# Reading a nanobody interface on an IclR-type helix-turn-helix protein

The target is a protein containing an IclR-type helix-turn-helix domain, a fold commonly used to bind DNA. The site spans helical residues, a short stretch of strand and neighbouring loops, and mixes charged side chains with surfaces suited to packing.

Target sequence: MNWLDRLSVRELRALRFLREKPQGASLKEISDSLGIPPSSAHGLMQKLLALNLVDKNGQGKYYLTKAGEQVLEKIGAIITG

Starting nanobody: QVQLVESGGGLVQAGGSLRLSCAASGFTSDPYMMAWYRQAPGKEREWVAAIYISGGSKKYADSVKGRFTISRDNAKNTVYLQMNSLKPEDTAVYYCYVRSSRHYWGQGTQVTVSA

Backbone model:
């Protein structure tokens, strides 16, 4: 599957940020990291949830799923070889 | 039945080293991330280090970078935390954490670093 055709730069940056936060990140932390408004960060996370690339725990923290981690590994292998 | 068995905690002088182990068993699906957390008295539990299984990527909290190393053996379900140059502020109960289809926590092992 070619995730470079399905994911925006912002979505990839969000996934990369979440990989740096294995404990999970709040919507505010995601919004701050990407430099976008909270409403934009929310919409972005809704797409990633629907794609099953992120999940959300009962404390409102977002984290990578297995699929999300695998996407970053595949894209990393393509870019760096 | 998932089981997480931690070992390797104890009392050590500042500047010393300890190696923590966590043997994980009973998973019906393979873990994709394993981690260590710690909780000092009167503080919130905090993340220390993580390893992503598929790519082997290792992540560390800023407070432990360069001193702690997370690793996993060839059996895939045992994770280690090598703790070097220990400081009194590293004193805490250390918890093994495994993420698969669910989130699993160990019972914790005490690490005490004396001045």
């Amino acid at each position: 599957m070619n995730w470079l055709d399905r994911l925006s730069v912002r979505e990839l940056r969000a996934l990369r940020f979440l990989r740096e936060k294995p404990q999970g990140a709040s919507l505010k932390e995601i919004s701050d990291s990407l430099g976008i408004p909270p409403s934009s960060a929310h919409g972005l996370m809704q797409k990633l949830l629907a794609l099953n690339l992120v999940d959300k725990n009962g404390q409102g923290k977002y984290y990578l799923t297995k699929a999300g981690e695998q996407v970053l590994e595949k894209i990393g292998a393509i870019i760096t070889g | 039945q998932v089981q997480l068995v931690e070992s390797g905690g104890g009392l050590v002088q500042a500047g010393g080293s300890l190696r923590l182990s966590c043997a994980a068993s009973g998973f019906t699906s393979d873990p994709y991330m394993m981690a260590w957390y710690r909780q000092a008295p009167g503080k919130e539990r905090e993340w220390v280090a993580a390893i992503y299984i598929s790519g082997g990527s290792k992540k560390y909290a800023d407070s432990v970078k360069g001193r702690f190393t997370i690793s996993r053996d060839n059996a895939k379900n045992t994770v280690y935390l090598q703790m070097n140059s220990l400081k009194p502020e590293d004193t805490a109960v250390y918890y093994c954490y495994v993420r698969s289809s669910r989130h699993y926590w160990g019972q914790g092992t005490q690490v005490t670093v004396s001045a």

Residues are numbered sequentially along each chain, without an antibody numbering scheme. All structures and binding effects here are computed, and none is measured.

At the start, the nanobody's Met33, Tyr37, Trp47 and Ala50 surround the target's Pro22–Gln23 loop. In CDR2, Tyr52 and Lys59 meet the target's Arg19 and Glu20. Tyr32 in CDR1 lies along target residues 64–66, while Arg99 and His103 in CDR3 rest on the target's Tyr63.

All mutations are in the nanobody. Each variant is built on and compared with the baseline, the best design so far.

## S57T/R99K

Q: The nanobody's Ser57 has no stable target contact, while its Arg99 hydrogen-bonds to the backbone of the target's Pro22 and packs against Tyr63. What happens with threonine and lysine in their places?

A: Predicted affinity falls sharply, and the baseline stays. No reliable bound arrangement emerges. Lysine lacks arginine's flat guanidinium group and threonine adds a branch, but either mutation could be responsible.

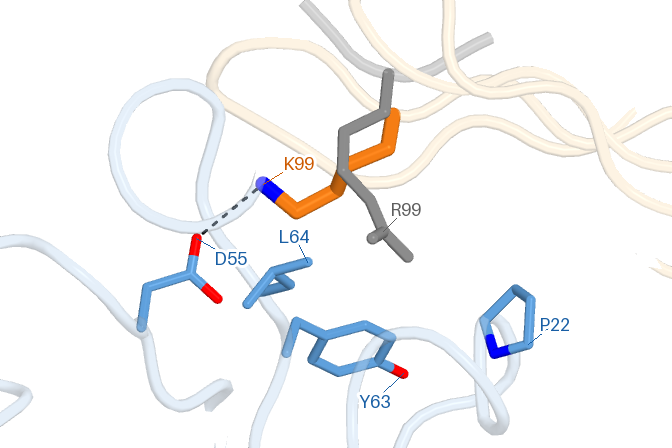
R99K near the target's Pro22, Asp55, Tyr63 and Leu64, with the old side chain gray, the new one orange and target residues blue. Dashes in these pictures mark polar contacts in a single prediction; some don't hold up in repeat predictions, and the text doesn't count them.

## Y52V

Q: The nanobody's Tyr52 hydrogen-bonds to the backbone of the target's Arg19 and lies against Arg19, Pro22 and Glu69. How does valine fare here?

A: It is predicted to be severely damaging and is not kept. The model finds no convincing placement for the nanobody. Valine is short and has no hydroxyl, so the site probably depends on tyrosine's reach, ring surface or hydrogen bonding.

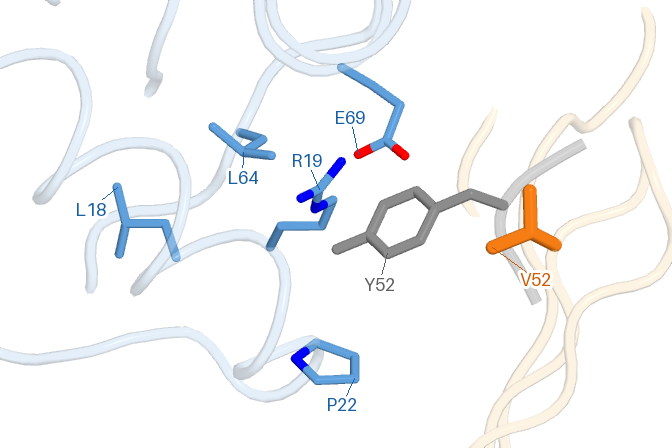
Y52V with the target's Leu18, Arg19, Pro22, Leu64 and Glu69.

## S54N/R99K

Q: Ser54 in CDR2 only grazes the target's Glu69, and the nanobody's Arg99 contacts the target's Pro22 and Tyr63. What follows when they become asparagine and lysine?

A: The pair is predicted to impair binding and is set aside. Asn54 brushes the target's Lys66, Glu69 and Glu73. Lys99 trades the arginine's contacts for a salt bridge with the target's Asp55, and the nanobody's His103 loses its hydrogen bond to Tyr63. The bridge may not repay those losses, although Asn54 could also contribute.

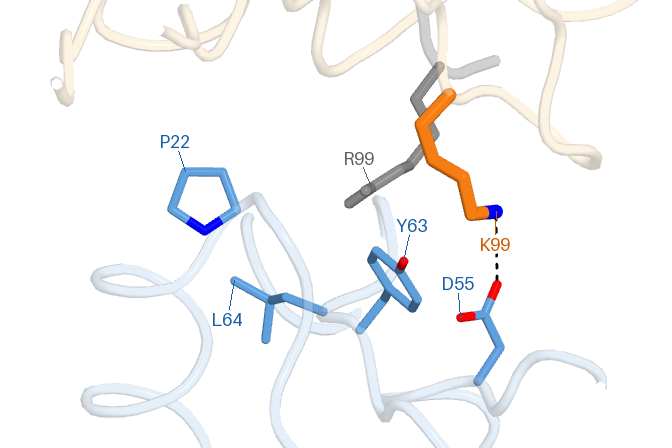
R99K beside the target's Pro22, Asp55, Tyr63 and Leu64.

## Y52I/R99V

Q: The nanobody's Tyr52 touches the target's Arg19, Pro22 and Glu69, and its Arg99 touches Pro22 and Tyr63. How do branched hydrophobic residues perform at these positions?

A: Predicted affinity falls steeply, leaving the baseline unchanged. The complex has no dependable modelled geometry. Isoleucine probably shares valine's shortcomings at position 52, but its effect cannot be separated from that of R99V.

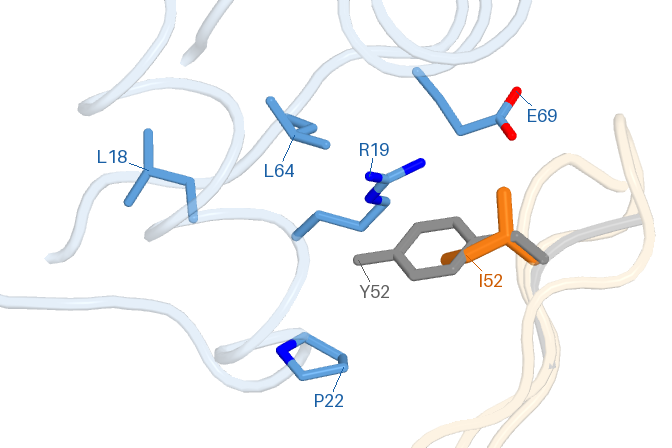
Y52I, laid onto the earlier design's pose, with the target's Leu18, Arg19, Pro22, Leu64 and Glu69.

## S29D

Q: Ser29 in CDR1 makes no lasting contact with the target. What does a negative charge do here?

A: S29D is predicted to be advantageous and joins the baseline. Asp29 has no persistent contact in this model either, but its neighbour Asp30 gains a salt bridge with the target's Lys66. The extra charge may draw the loop toward that lysine or subtly reshape it.

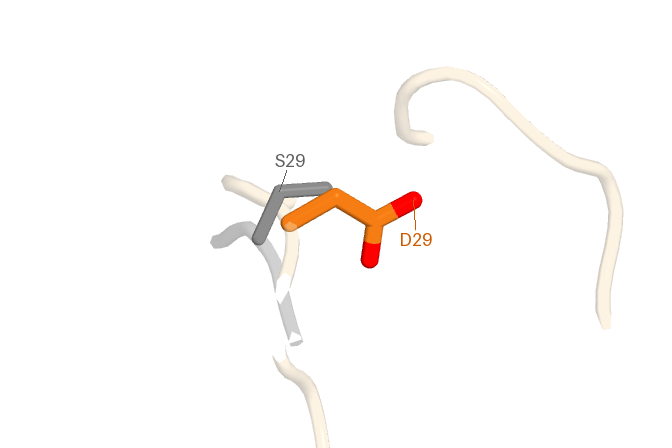
S29D, with no target residue close enough to be drawn.

## G55D

Q: Gly55 in CDR2 lightly touches the target's Glu69 and Glu73. What is the effect of aspartate?

A: Predicted affinity rises, and G55D is carried forward. The nanobody's new Asp55 forms a salt bridge with the target's Arg19, which plausibly outweighs any repulsion from the glutamates.

CDR1 adjusts too. Asp30 exchanges its salt bridge with the target's Lys66 for a backbone hydrogen bond to that residue. The nanobody's Tyr32 gains a hydrogen bond to the Lys66 backbone and packing against Glu69.

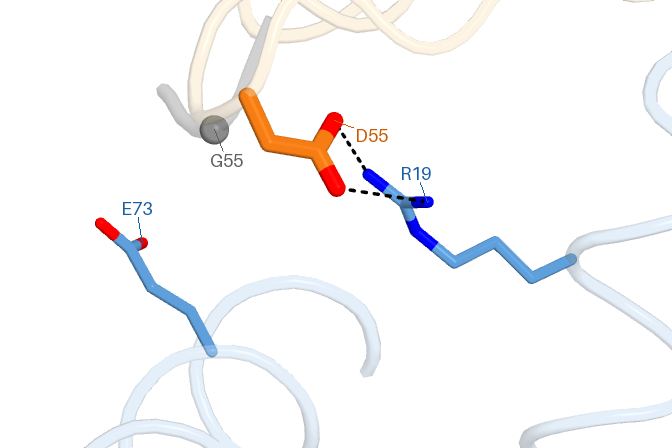
G55D with the target's Arg19 and Glu73.

## S57D

Q: In this baseline, the nanobody's Ser57 hydrogen-bonds to the target's Arg19. What happens when it becomes aspartate?

A: The mutation is predicted to be tolerated, with no clear gain, so serine stays. Asp57 forms a salt bridge with Arg19 but also sits near the target's negative Glu20. Attraction and repulsion may cancel, and Arg19 already has an acidic partner.

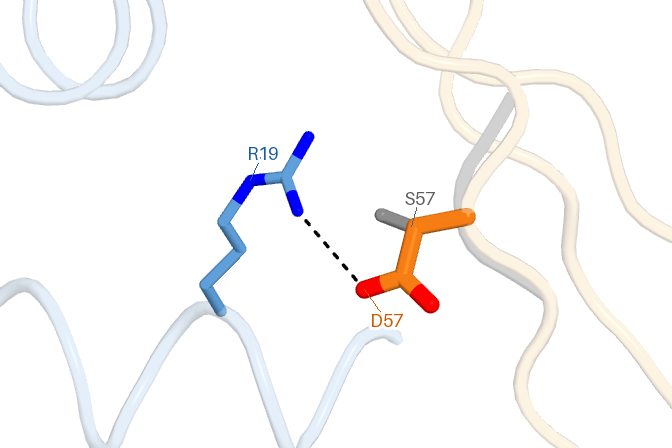
S57D next to the target's Arg19.

## Y32F/M33L

Q: The nanobody's Tyr32 hydrogen-bonds to the backbone of the target's Leu64 and Lys66 and packs against Thr65, Lys66 and Glu69. Its Met33 rests on the target's Pro22. How do phenylalanine and leucine compare?

A: Together they are predicted to improve binding, and both enter the baseline. Phe32 keeps the packing without the hydrogen bonds, and Leu33 still meets Pro22. The nanobody's Tyr52 no longer packs on Pro22, and its Arg99 loses the hydrogen bond to that proline's backbone.

These contacts do not explain the gain. A better hydrophobic fit is possible, but neither mutation can be credited alone.

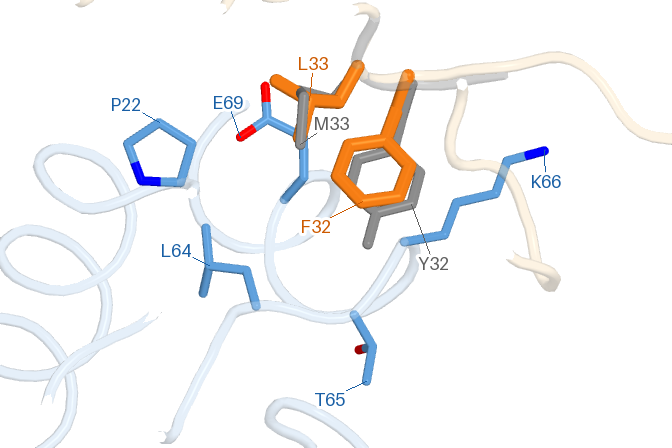
Y32F/M33L with the target's Pro22, Leu64, Thr65, Lys66 and Glu69.

## Y52R/S57T

Q: The nanobody's Tyr52 now hydrogen-bonds to the backbone of the target's Arg19 and packs against Arg19 and Glu69. Its Ser57 also hydrogen-bonds to Arg19. What comes of arginine at 52 and threonine at 57?

A: The variant is predicted to impair binding greatly and is dropped. No trustworthy pose is found. Arginine is long, but it lacks tyrosine's ring and would bring positive charge beside Arg19. Threonine may add to the problem, since the earlier variant containing S57T also lacks a clear pose.

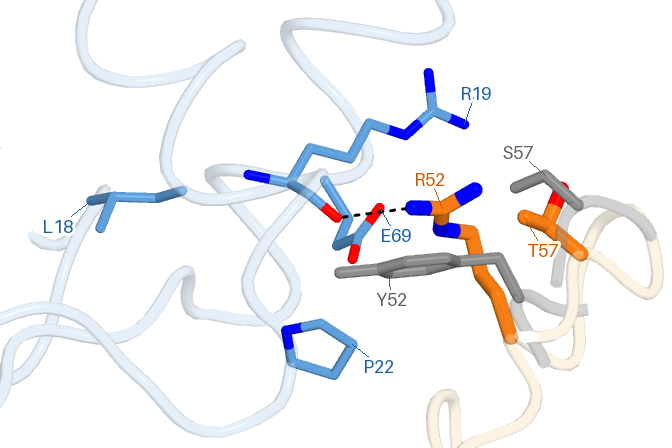
Y52R/S57T with the target's Leu18, Arg19, Pro22 and Glu69.

## S57D/R102G

Q: The nanobody's Ser57 hydrogen-bonds to the target's Arg19, whereas Arg102 in CDR3 has no regular partner on the target. What do aspartate and glycine do together?

A: Predicted affinity is about level, and the baseline stands. Asp57 again pairs with Arg19 while lying near the target's Glu20, probably the same trade-off as before. Gly102 makes no sustained contact.

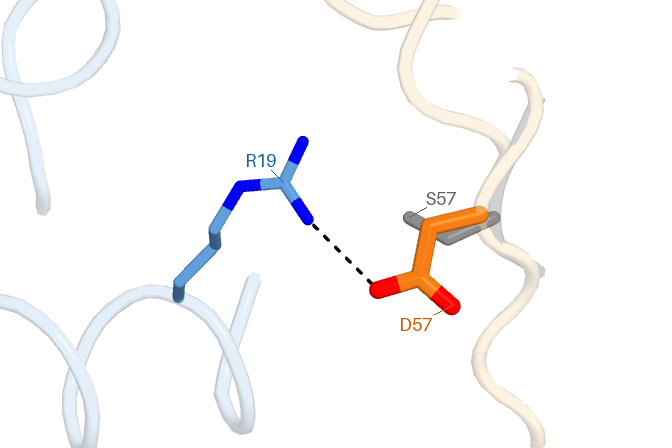
S57D and the target's Arg19.

## D30S

Q: The nanobody's Asp30 makes a backbone hydrogen bond to the target's Lys66. How does serine behave in its place?

A: D30S is predicted to be neutral and is not adopted. Ser30 makes the same bond, suggesting that main-chain position matters more here than side-chain charge.

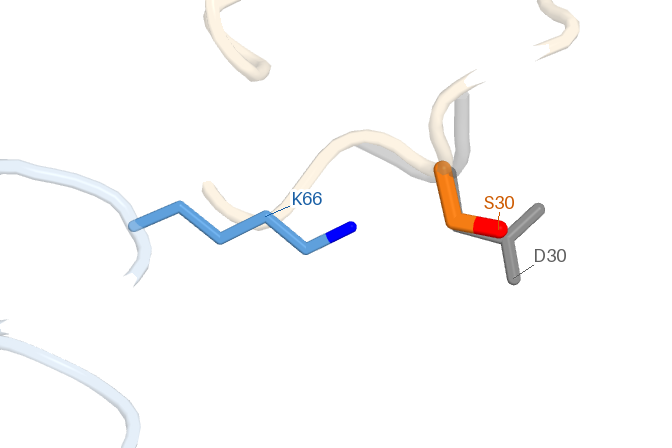
D30S beside the target's Lys66.

## R99K/S100N

Q: In CDR3, Arg99 packs against the target's Tyr63, and Ser100 just skims the target's Lys66. What results from lysine and asparagine?

A: This combination is predicted to be damaging, so the baseline remains. Lys99 hydrogen-bonds to the backbone of the target's Leu64 instead of packing on Tyr63, and Asn100 has no stable contact. Every variant replacing Arg99 fares worse, which hints that its packing matters, though each also carries another mutation.

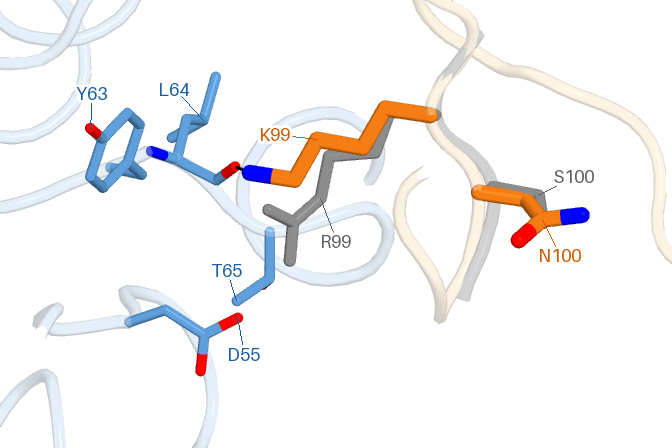
R99K/S100N with the target's Asp55, Tyr63, Leu64 and Thr65.

## R102G

Q: The nanobody's Arg102 has no consistent target contact. What does glycine do on its own?

A: Predicted affinity is essentially unchanged, and arginine is retained. Gly102 is likewise unengaged, so this side chain probably contributes little to the interface.

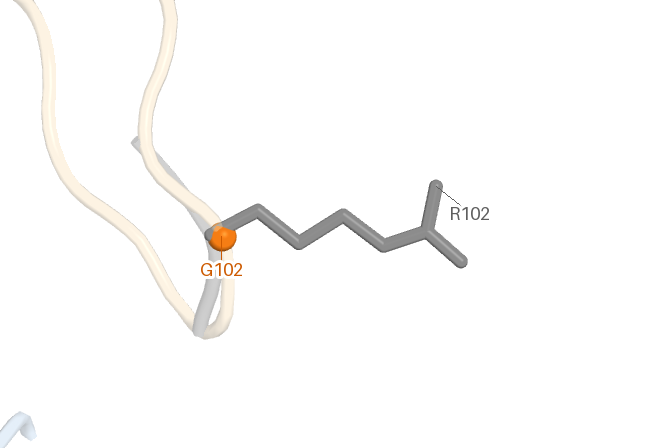
R102G, with no target residue near enough to be shown.

## D30E

Q: The nanobody's Asp30 reaches the target's Lys66 through a backbone hydrogen bond. What does the longer glutamate do?

A: It is predicted to be tolerated without clear benefit, and aspartate stays. Glu30 preserves the bond, and the nanobody's Arg99 regains its hydrogen bond to the backbone of the target's Pro22. As with serine, the side chain at position 30 appears to matter little.

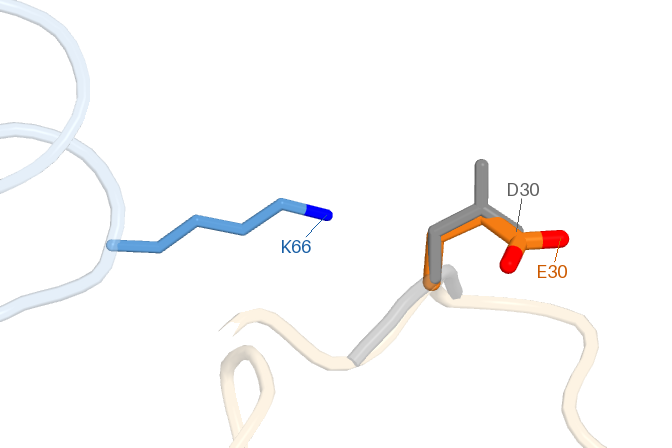
D30E next to the target's Lys66.

## F32G/Y52E

Q: The nanobody's Phe32 lies against the target's Thr65, Lys66 and Glu69. Its Tyr52 packs on Arg19 and Glu69 and hydrogen-bonds to the Arg19 backbone. How do glycine and glutamate fare?

A: Predicted affinity falls drastically, and neither mutation is kept. The nanobody cannot be placed with confidence. Removing both rings probably strips away much of the packing, and Glu52 could repel the target's Glu69. Their separate effects are unresolved.

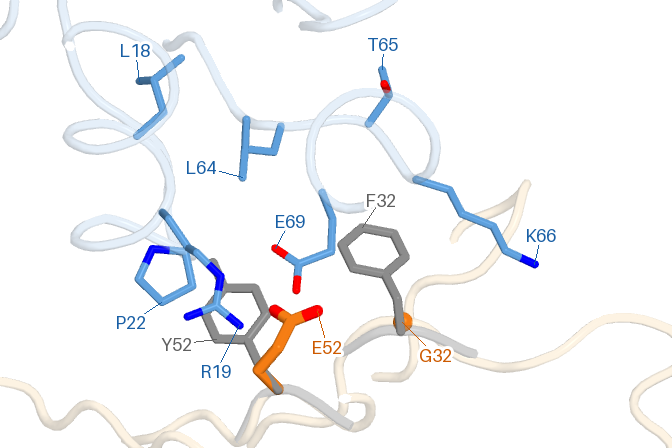
F32G/Y52E, laid onto the earlier design's pose, with the target's Arg19, Pro22, Thr65, Lys66 and Glu69.

## I53V/D55T

Q: In CDR2, Ile53 has no steady partner on the target, while Asp55 forms a salt bridge with the target's Arg19. What happens with valine and threonine?

A: The pair is predicted to be highly damaging, and the baseline holds. Val53 remains unengaged, and Thr55 packs against the target's Glu73 instead of pairing with Arg19. The nanobody's Ser57 loses its hydrogen bond to Arg19, and its Ser54 loses a hydrogen bond to Glu69 and packing on Glu73. Tyr52 regains contact with the target's Pro22.

Losing the salt bridge may unsettle the whole loop, consistent with the predicted benefit of G55D, although I53V could play a part.

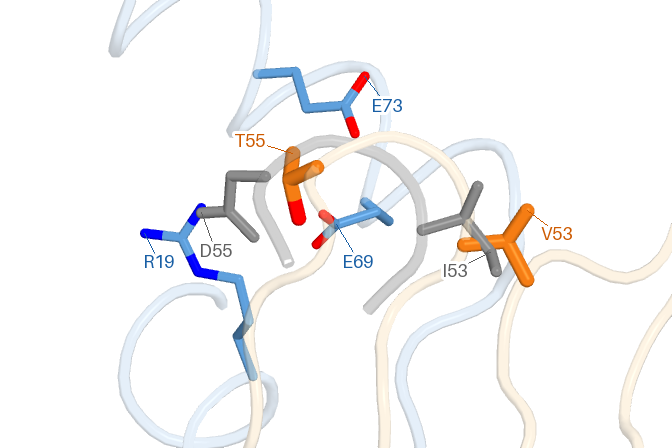
I53V/D55T with the target's Arg19, Glu69 and Glu73.

## The resulting design

The best design overall carries S29D/Y32F/M33L/G55D. It is predicted to bind far better than the starting nanobody, with moderate confidence in the modelled interface. In this final model, Asp29 forms a salt bridge with the target's Lys66, a contact not seen when the mutation first appears.

Final nanobody: QVQLVESGGGLVQAGGSLRLSCAASGFTDDPFLMAWYRQAPGKEREWVAAIYISDGSKKYADSVKGRFTISRDNAKNTVYLQMNSLKPEDTAVYYCYVRSSRHYWGQGTQVTVSA

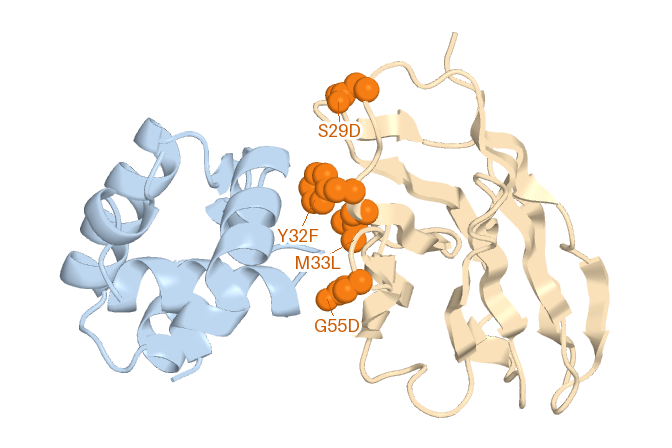
The whole final complex, with the target pale blue, the nanobody pale orange and side chains that differ from the start as orange spheres.

## What this target wants from a binder

The predictions favor tyrosine at nanobody position 52, against the target's Arg19 and Glu69. They also favor aspartate at positions 55 and 29, facing the target's Arg19 and Lys66 respectively. Around these, the nanobody's Ser57 hydrogen-bonds to Arg19, Ser54 to Glu69 and Glu73, and Lys59 pairs with Glu20.

Packing supplies the rest. The favored design sets Phe32 against the target's Thr65, Lys66 and Glu69, places Leu33, Trp47 and Ala50 around Pro22, and rests Arg99 and His103 on Tyr63. Nanobody positions 30 and 102 accept the substitutions tried, and aspartate at 57 brings no predicted gain.

Above all, the predictions argue against replacing the nanobody's Tyr52. Evidence from paired mutations also cautions against replacing its Arg99 or Asp55, removing the ring at 32, or putting threonine at 57. A new salt bridge appears most useful when it preserves the surrounding packing and stays clear of like charges.